Side-chain requirements of a minibinder against a Bacteroidota four-helix bundle protein

The target is a four-helix bundle protein from Bacteroidota.

Target sequence: MQIAKATNLILGNLSPSEKFGLISQISRCAISVPSNIAEGSSRYSNKEFAHFLSIALGSLFELKTQLLLSIELGLIKADLEDLLSSIIQLEKKISTFKKTLL

Starting binder sequence: SRALQIAILQMDALEITKTVLDILAGVEQTPKIEAQQKETKKQMRAVGKAMKKIMAGLTPEEIQEAIDELNKGN

Backbone model:
């Protein structure tokens, strides 16, 4: 359950496998965004394209969550302000573009 | 145009992916983490290549039309 996993990470007791798991999840979410835009753009149907864009939006929301959690747990120490702003802006652009497919 | 809008979305998405990978490169490195990052970079390059092909291919018909016009002048 995601809530229980987040609680354990907040307590700051990350094993090497838990660190790798979080890094893997972040990497997977990050690449999922451009991958789903590409997959959707290859489809004939606007409805199918919109579906893949919804998956990309979900990956962006999860990426934000995982990045903020990683800072809270001390895994990432970089300043993420510009990155988080870029994610929010892309969410808005995808949402606007998706509406044009209806 | 739709093609330009898709390219803009992809450029933004790939830049986010690249920035994430750069940040993760500053995290503790193990062979497993390095292997995961290498695989993610490979996937990012594959998507970037597909995007560049889409952008470059916007003019194949325009290129052919120009060739045909030159041939009409013979």
């Amino acid at each position: 359950m995601q809530i229980a996993k987040a609680t354990n990470l907040i307590l700051g007791n990350l094993s090497p496998s838990e660190k790798f798991g979080l890094i893997s999840q972040i990497s997977r979410c990050a690449i999922s965004v451009p991958s789903n835009i590409a997959e959707g753009s290859s489809r004939y149907s606007n409805k199918e394209f919109a579906h893949f864009l919804s998956i990309a939006l979900g990956s962006l929301f999860e990426l934000k969550t995982q990045l903020l959690l990683s800072i809270e747990l001390g895994l990432i120490k970089a300043d993420l302000e510009d990155l988080l702003s870029s994610i929010i802006q892309l969410e808005k652009k995808i949402s606007t573009f998706k509406k044009t497919l209806l | 145009s739709r093609a330009l809008q898709i390219a803009i979305l992809q450029m933004d998405a790939l830049e986010i992916t690249k920035t994430v990978l750069d940040i993760l490169a500053g995290v503790e490195q193990t062979p497993k983490i390095e292997a995961q990052q290498k695989e993610t970079k490979k996937q990012m390059r594959a998507v970037g290549k597909a995007m560049k092909k889409i952008m470059a291919g916007l003019t194949p018909e325009e290129i052919q039309e120009a060739i045909d016009e030159l041939n009409k002048g013979n």

All structures and effects described here are computed rather than measured, and each outcome comes from comparing predicted interfaces.

The first round applies A13L, L21E and K32A to the starting binder, the initial baseline, and computed binding goes down. In the binder's first helix, A13 rests against target P34, while leucine also reaches V33, I37 and L90. E21 forms a hydrogen bond to target S27, and A32 keeps the contact with target F20. Binder L14, however, loses P34, so the bulkier residue 13 may hold the helix away from the target.

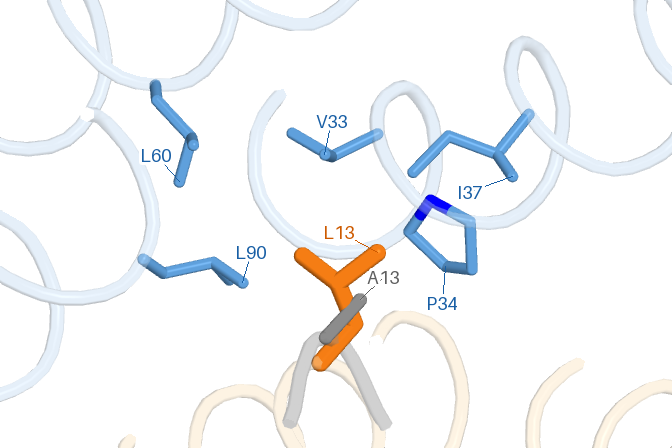
A13L beside target V33, P34, I37 and L90, with the old side chain in gray, the new one in orange and target residues in blue. The close-ups each come from a single predicted structure, whose polar contacts are dashed; a bond that most other predictions lack is treated as absent in the text.

Round 2 combines L9A, D12E and I33T, which together are expected to reduce affinity. Binder L9 lies against target K93, I94 and F97, all beyond the reach of alanine. E12 preserves the salt bridge to K93, but in the second helix T33 gives up target F20 and I23. Lost hydrophobic contact in both helices is a plausible cause.

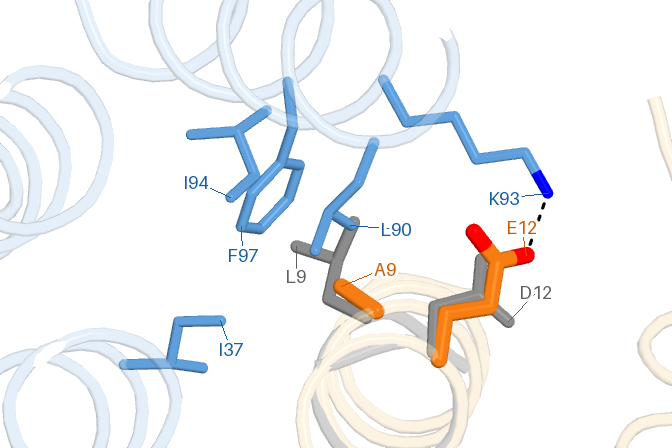
L9A and D12E near target L90, K93, I94 and F97.

In round 3, L9F, L24D and Q43N are computed to be strongly unfavorable. D24 trades leucine's nonpolar contacts with target I23 and I26 for a hydrogen bond to S27, probably poor compensation for placing a charge there. F9 adds target I37 and L90, but binder R2 and I6 lose target F97. N43 still meets target I31.

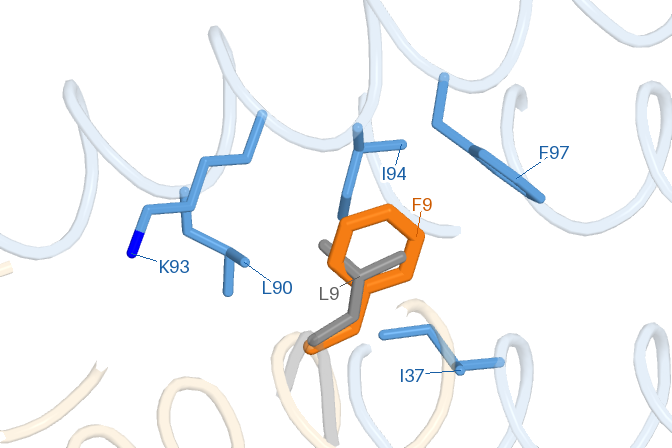
L9F among target I37, L90, K93, I94 and F97.

With A13D, V20S and I23V in round 4, computed binding falls. Binder V20 sits among target A30, L63 and L83, a hydrophobic patch that serine only grazes. D13 brings a carboxylate against nonpolar target V33, P34 and L90, while V23 retains target I76 and adds L80. Either polar substitution could be responsible.

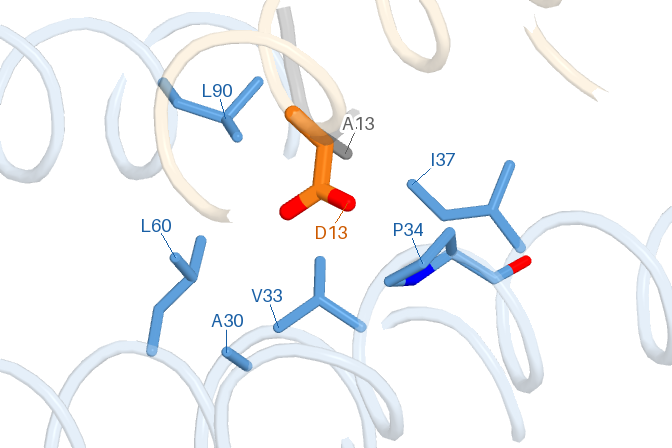
A13D with target V33, P34 and L90.

Round 5 introduces A13L, I23M and L24G, and the set is expected to reduce affinity greatly. L13 again broadens its contacts as binder L14 loses target P34, and M23 extends from target I76 to L80 and L83. G24 has no side chain to cover target I23 and I26. That gap, along with glycine's low helix propensity, may outweigh the added contacts.

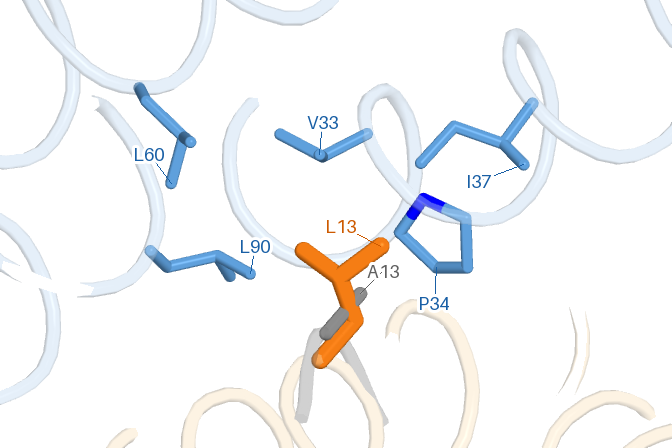
A13L facing target V33, P34, I37 and L90.

Round 6 brings L9M, L21D and K32R, and computed binding goes up. M9 keeps target K93, I94 and F97 and adds L90. D21 has no stable partner, and R32 lies against target F20 as lysine did. Elsewhere, binder I8 meets K93, E69 in the third helix forms a salt bridge with it, and T40 hydrogen-bonds to target S27. No single mutation can be credited, and all three pass into the new baseline.

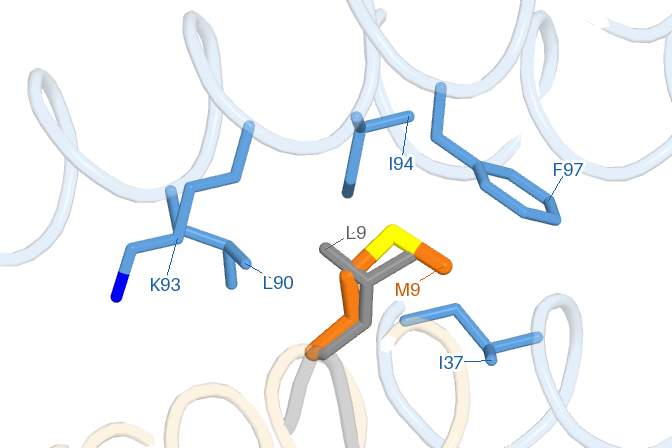
L9M beside target L90, K93, I94 and F97.

In round 7, S1D, V27T and R32K are computed to be unfavorable. Binder V27 covers target I23 and L75, which the similarly sized but more polar threonine only brushes. Residue 1 stays off the interface, and K32 retains target F20. Binder I8 and E69 also lose target K93, so the cost may be spread over several sites.

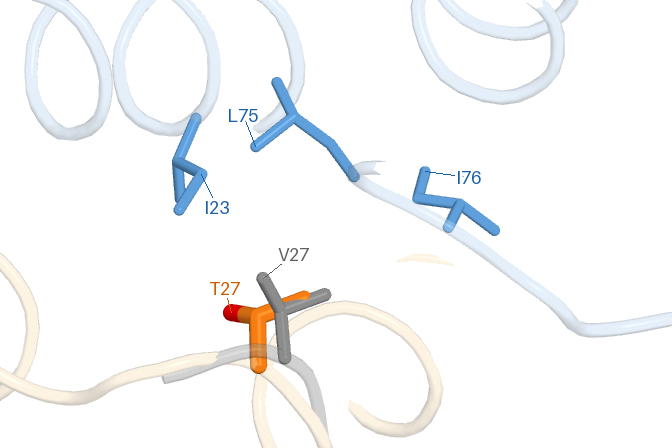
V27T near target I23, L75 and I76.

M9L, R32E and Q36I, in round 8, leave computed binding about the same. L9 gives up target L90, and E32 still meets target F20 despite the reversed charge. I36 exchanges a hydrogen bond to target S24 for nonpolar contact with F20 and S24. These second-helix positions seem tolerant, although opposing effects could cancel. The baseline is kept.

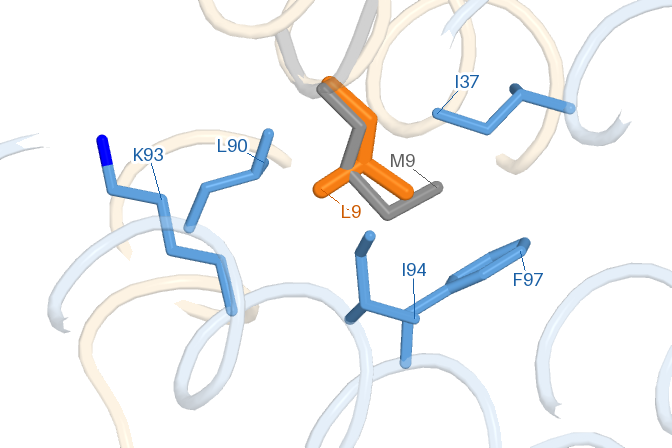
M9L with target L90, K93, I94 and F97.

Round 9 combines M9L, E15K and D21L, which are expected to enhance affinity greatly. L9 holds target K93, I94 and F97 without methionine's contact to L90, L21 only skims target S27, and residue 15 has no lasting partner before or after. Binder Q36 gains target I31 and binder L70 gains F97, but other contacts disappear, so the contacts do not explain an effect this large. This design becomes the baseline, with the original leucines restored and K15 and R32 carried forward.

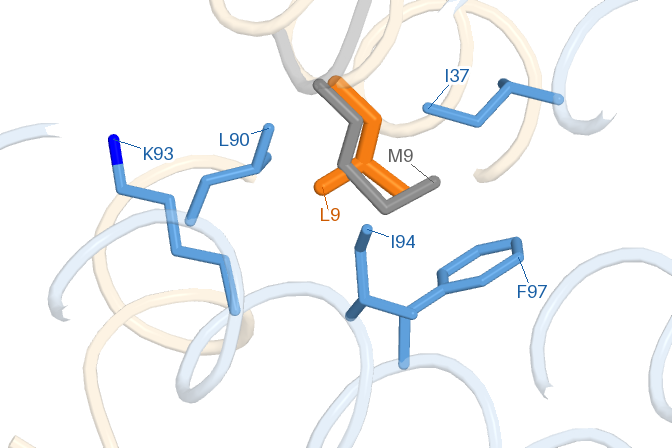
M9L against target K93, I94 and F97.

Computed binding drops sharply in round 10, with Q5L, V20Y and I23A. Where V20 fits against target A30, L63 and L83, tyrosine leaves the latter two for I26, S27 and L67, hydrogen-bonding to S27 and the backbone of target I23. Binder L24 loses I26, suggesting that the ring crowds it. A23 scarcely reaches target I76, while L5 keeps target F97.

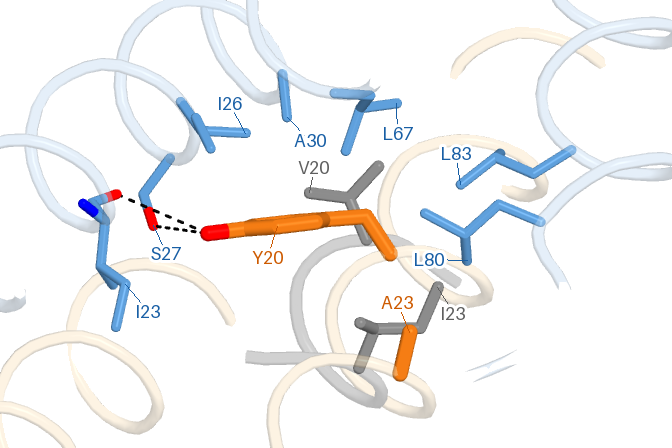
Binder V20Y and I23A among target I23, I26, S27, A30, L67 and L83.

In round 11, I16W, L24K and E28I are computed to be highly unfavorable. In the baseline, I16 contacts target S86, I87 and L90, L24 covers target I23, I26 and S27, and E28 pairs with target K19. The mutant cannot be placed reliably on the target, so its contacts are unknown. Excess bulk, a misplaced charge and removal of the salt bridge are all possible causes.

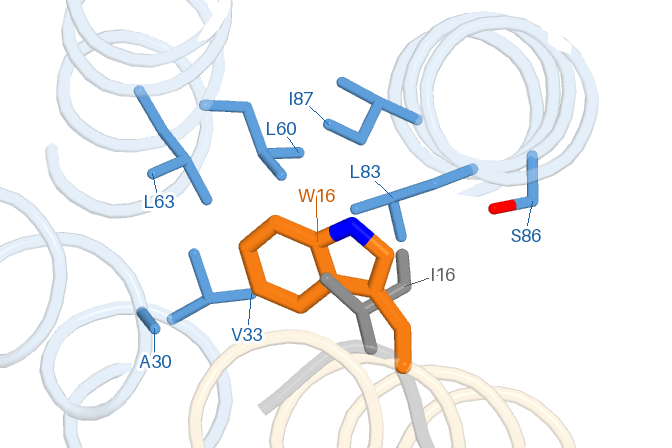
I16W with target L63, L83, S86 and I87.

Round 12 makes D12P, L24Q and E69L, and a large reduction in affinity is expected. P12 touches target L90 but forfeits the salt bridge to K93, and proline tends to distort helices. Q24 keeps target I26 and hydrogen-bonds to S27 and the backbone of target I23 and S24, yet may replace leucine's nonpolar surface poorly. Residue 69 has little contact in either form.

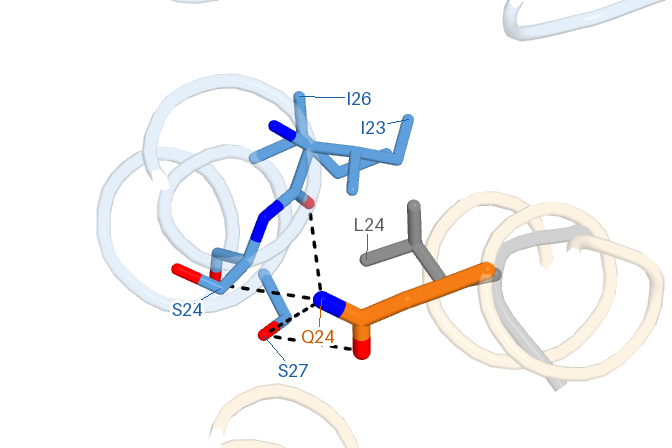
Binder L24Q beside target I23, S24, I26 and S27.

The mutations of round 13, I16L, R32G and E69D, are computed to be roughly neutral. L16 retains target I87 while losing S86 and L90, which suggests that an aliphatic residue of the same size can suffice. Binder residues 32 and 69 are already marginal to the interface. The round 9 baseline stands.

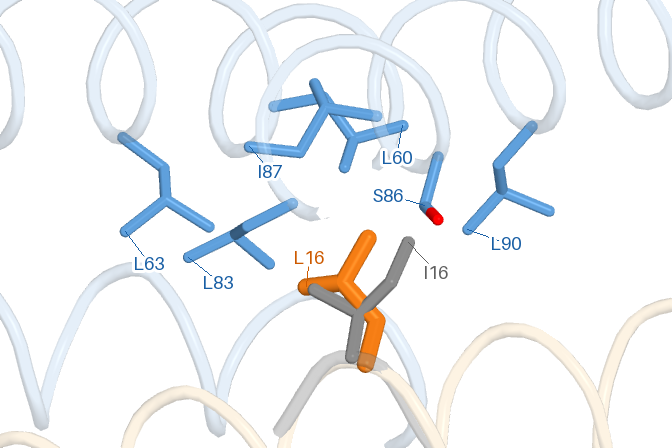
I16L near target S86, I87 and L90.

With L9F, E28Q and R32T in round 14, computed binding goes down steeply. As in round 3, F9 gains target I37 and L90 while binder R2 and I6 lose target F97, so the ring may displace the start of the helix. Neutral Q28 also loses the salt bridge to target K19, and T32 makes no persistent contact.

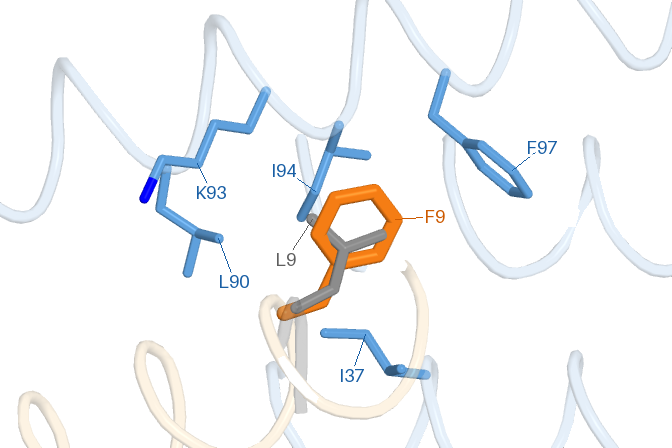
L9F with target I37, L90, K93, I94 and F97.

Round 15 introduces R2Y, Q10V and I16V, which are expected to reduce affinity. Y2 lies against target F97 and L101 but lacks arginine's hydrogen bond to N46. V10 keeps target I37 without glutamine's hydrogen bond to the P34 backbone, and the shorter V16 only grazes target S86, I87 and L90. Binder E28 also parts from target K19. Any of these losses could contribute.

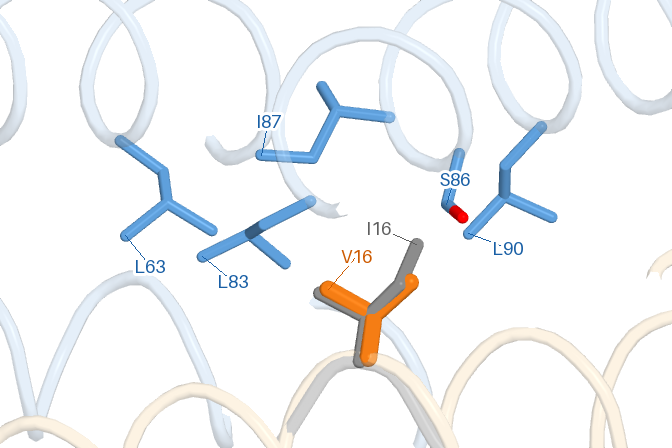
I16V facing target L83, S86, I87 and L90.

In round 16, L14A, V27T and R32M are computed to be strongly unfavorable. A14 no longer reaches target P34, T27 has only a faint hold on target L75, and M32 lacks a stable partner. Both sets containing V27T fare poorly, consistent with a preference for a nonpolar residue there, although neither isolates it.

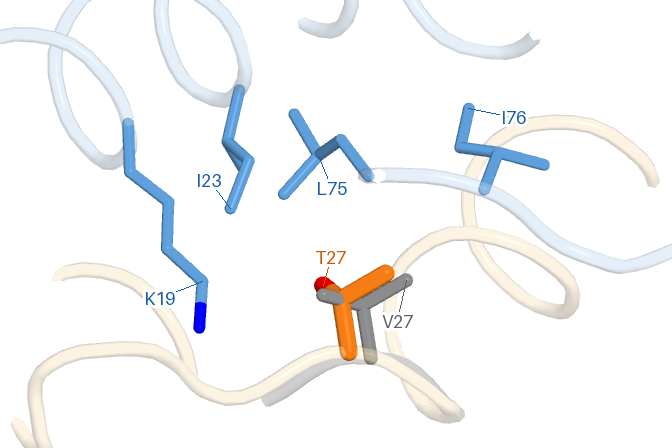
V27T beside target K19, I23, L75 and I76.

Q10L, L14V and L24D, in round 17, send computed binding far down. L10 contacts target P34, I37 and A38 but cannot donate glutamine's hydrogen bond, and V14 hardly reaches P34. D24 loses target I23, I26 and S27, while binder V27 and E28 release target L75 and K19, respectively. The charge may therefore loosen this whole end of the helix.

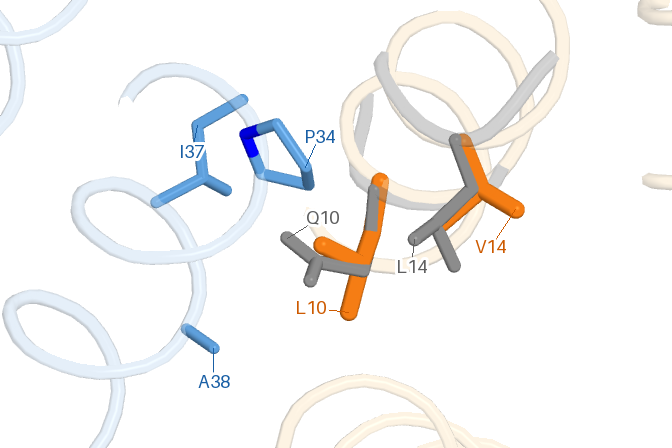
Q10L and L14V near target P34, I37 and A38.

The best design overall is the round 9 baseline: SRALQIAILQMDALKITKTVLDILAGVEQTPRIEAQQKETKKQMRAVGKAMKKIMAGLTPEEIQEAIDELNKGN

Its modelled interface is confident, and its predicted binding is far better than that of the starting binder, yet it differs only by E15K and K32R. Neither side chain makes a substantial target contact in this model. An indirect effect on charge balance or helix placement is possible, but the contacts do not establish one.

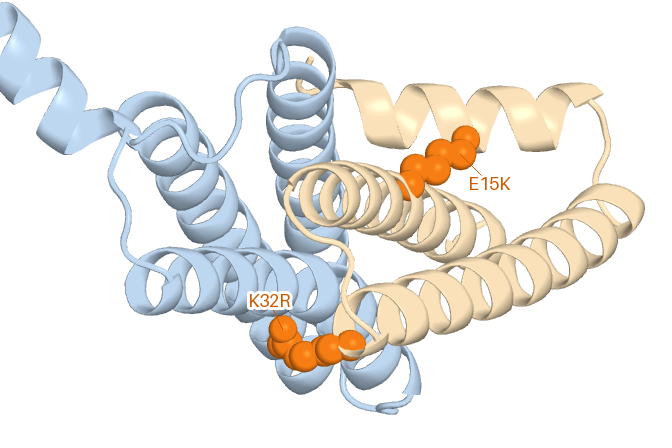
The whole final complex, with the target in pale blue, the binder in pale orange, and the E15K and K32R side chains as orange spheres.

The predictions favor a binder whose first helix carries the interface with medium-sized aliphatic side chains. These are L9 against target K93, I94 and F97, isoleucine or leucine at 16 against target I87, V20 against target A30, L63 and L83, and L24 against target I23 and I26. A small A13 and a leucine at 14 suit target P34, while binder I23 and V27 cover target I76 and L75. The favored polar contacts join binder R2 to target N46, Q10 to the P34 backbone, D12 to K93 and E28 to K19. K15 and R32 belong to the best predicted combination, though position 32 appears tolerant.

Because the mutations come in groups, what to avoid remains an inference. Every set that replaces binder L24 with a charged residue, a polar one or glycine is computed to be strongly unfavorable. The predictions also disfavor sets with aromatic rings at binder positions 9, 16 or 20, smaller side chains at 9, 14 or 16, larger ones at 13, polar ones at 20 or 27, or proline at 12. On this largely nonpolar surface, they favor a close match in size and hydrophobicity over added contacts or hydrogen bonds.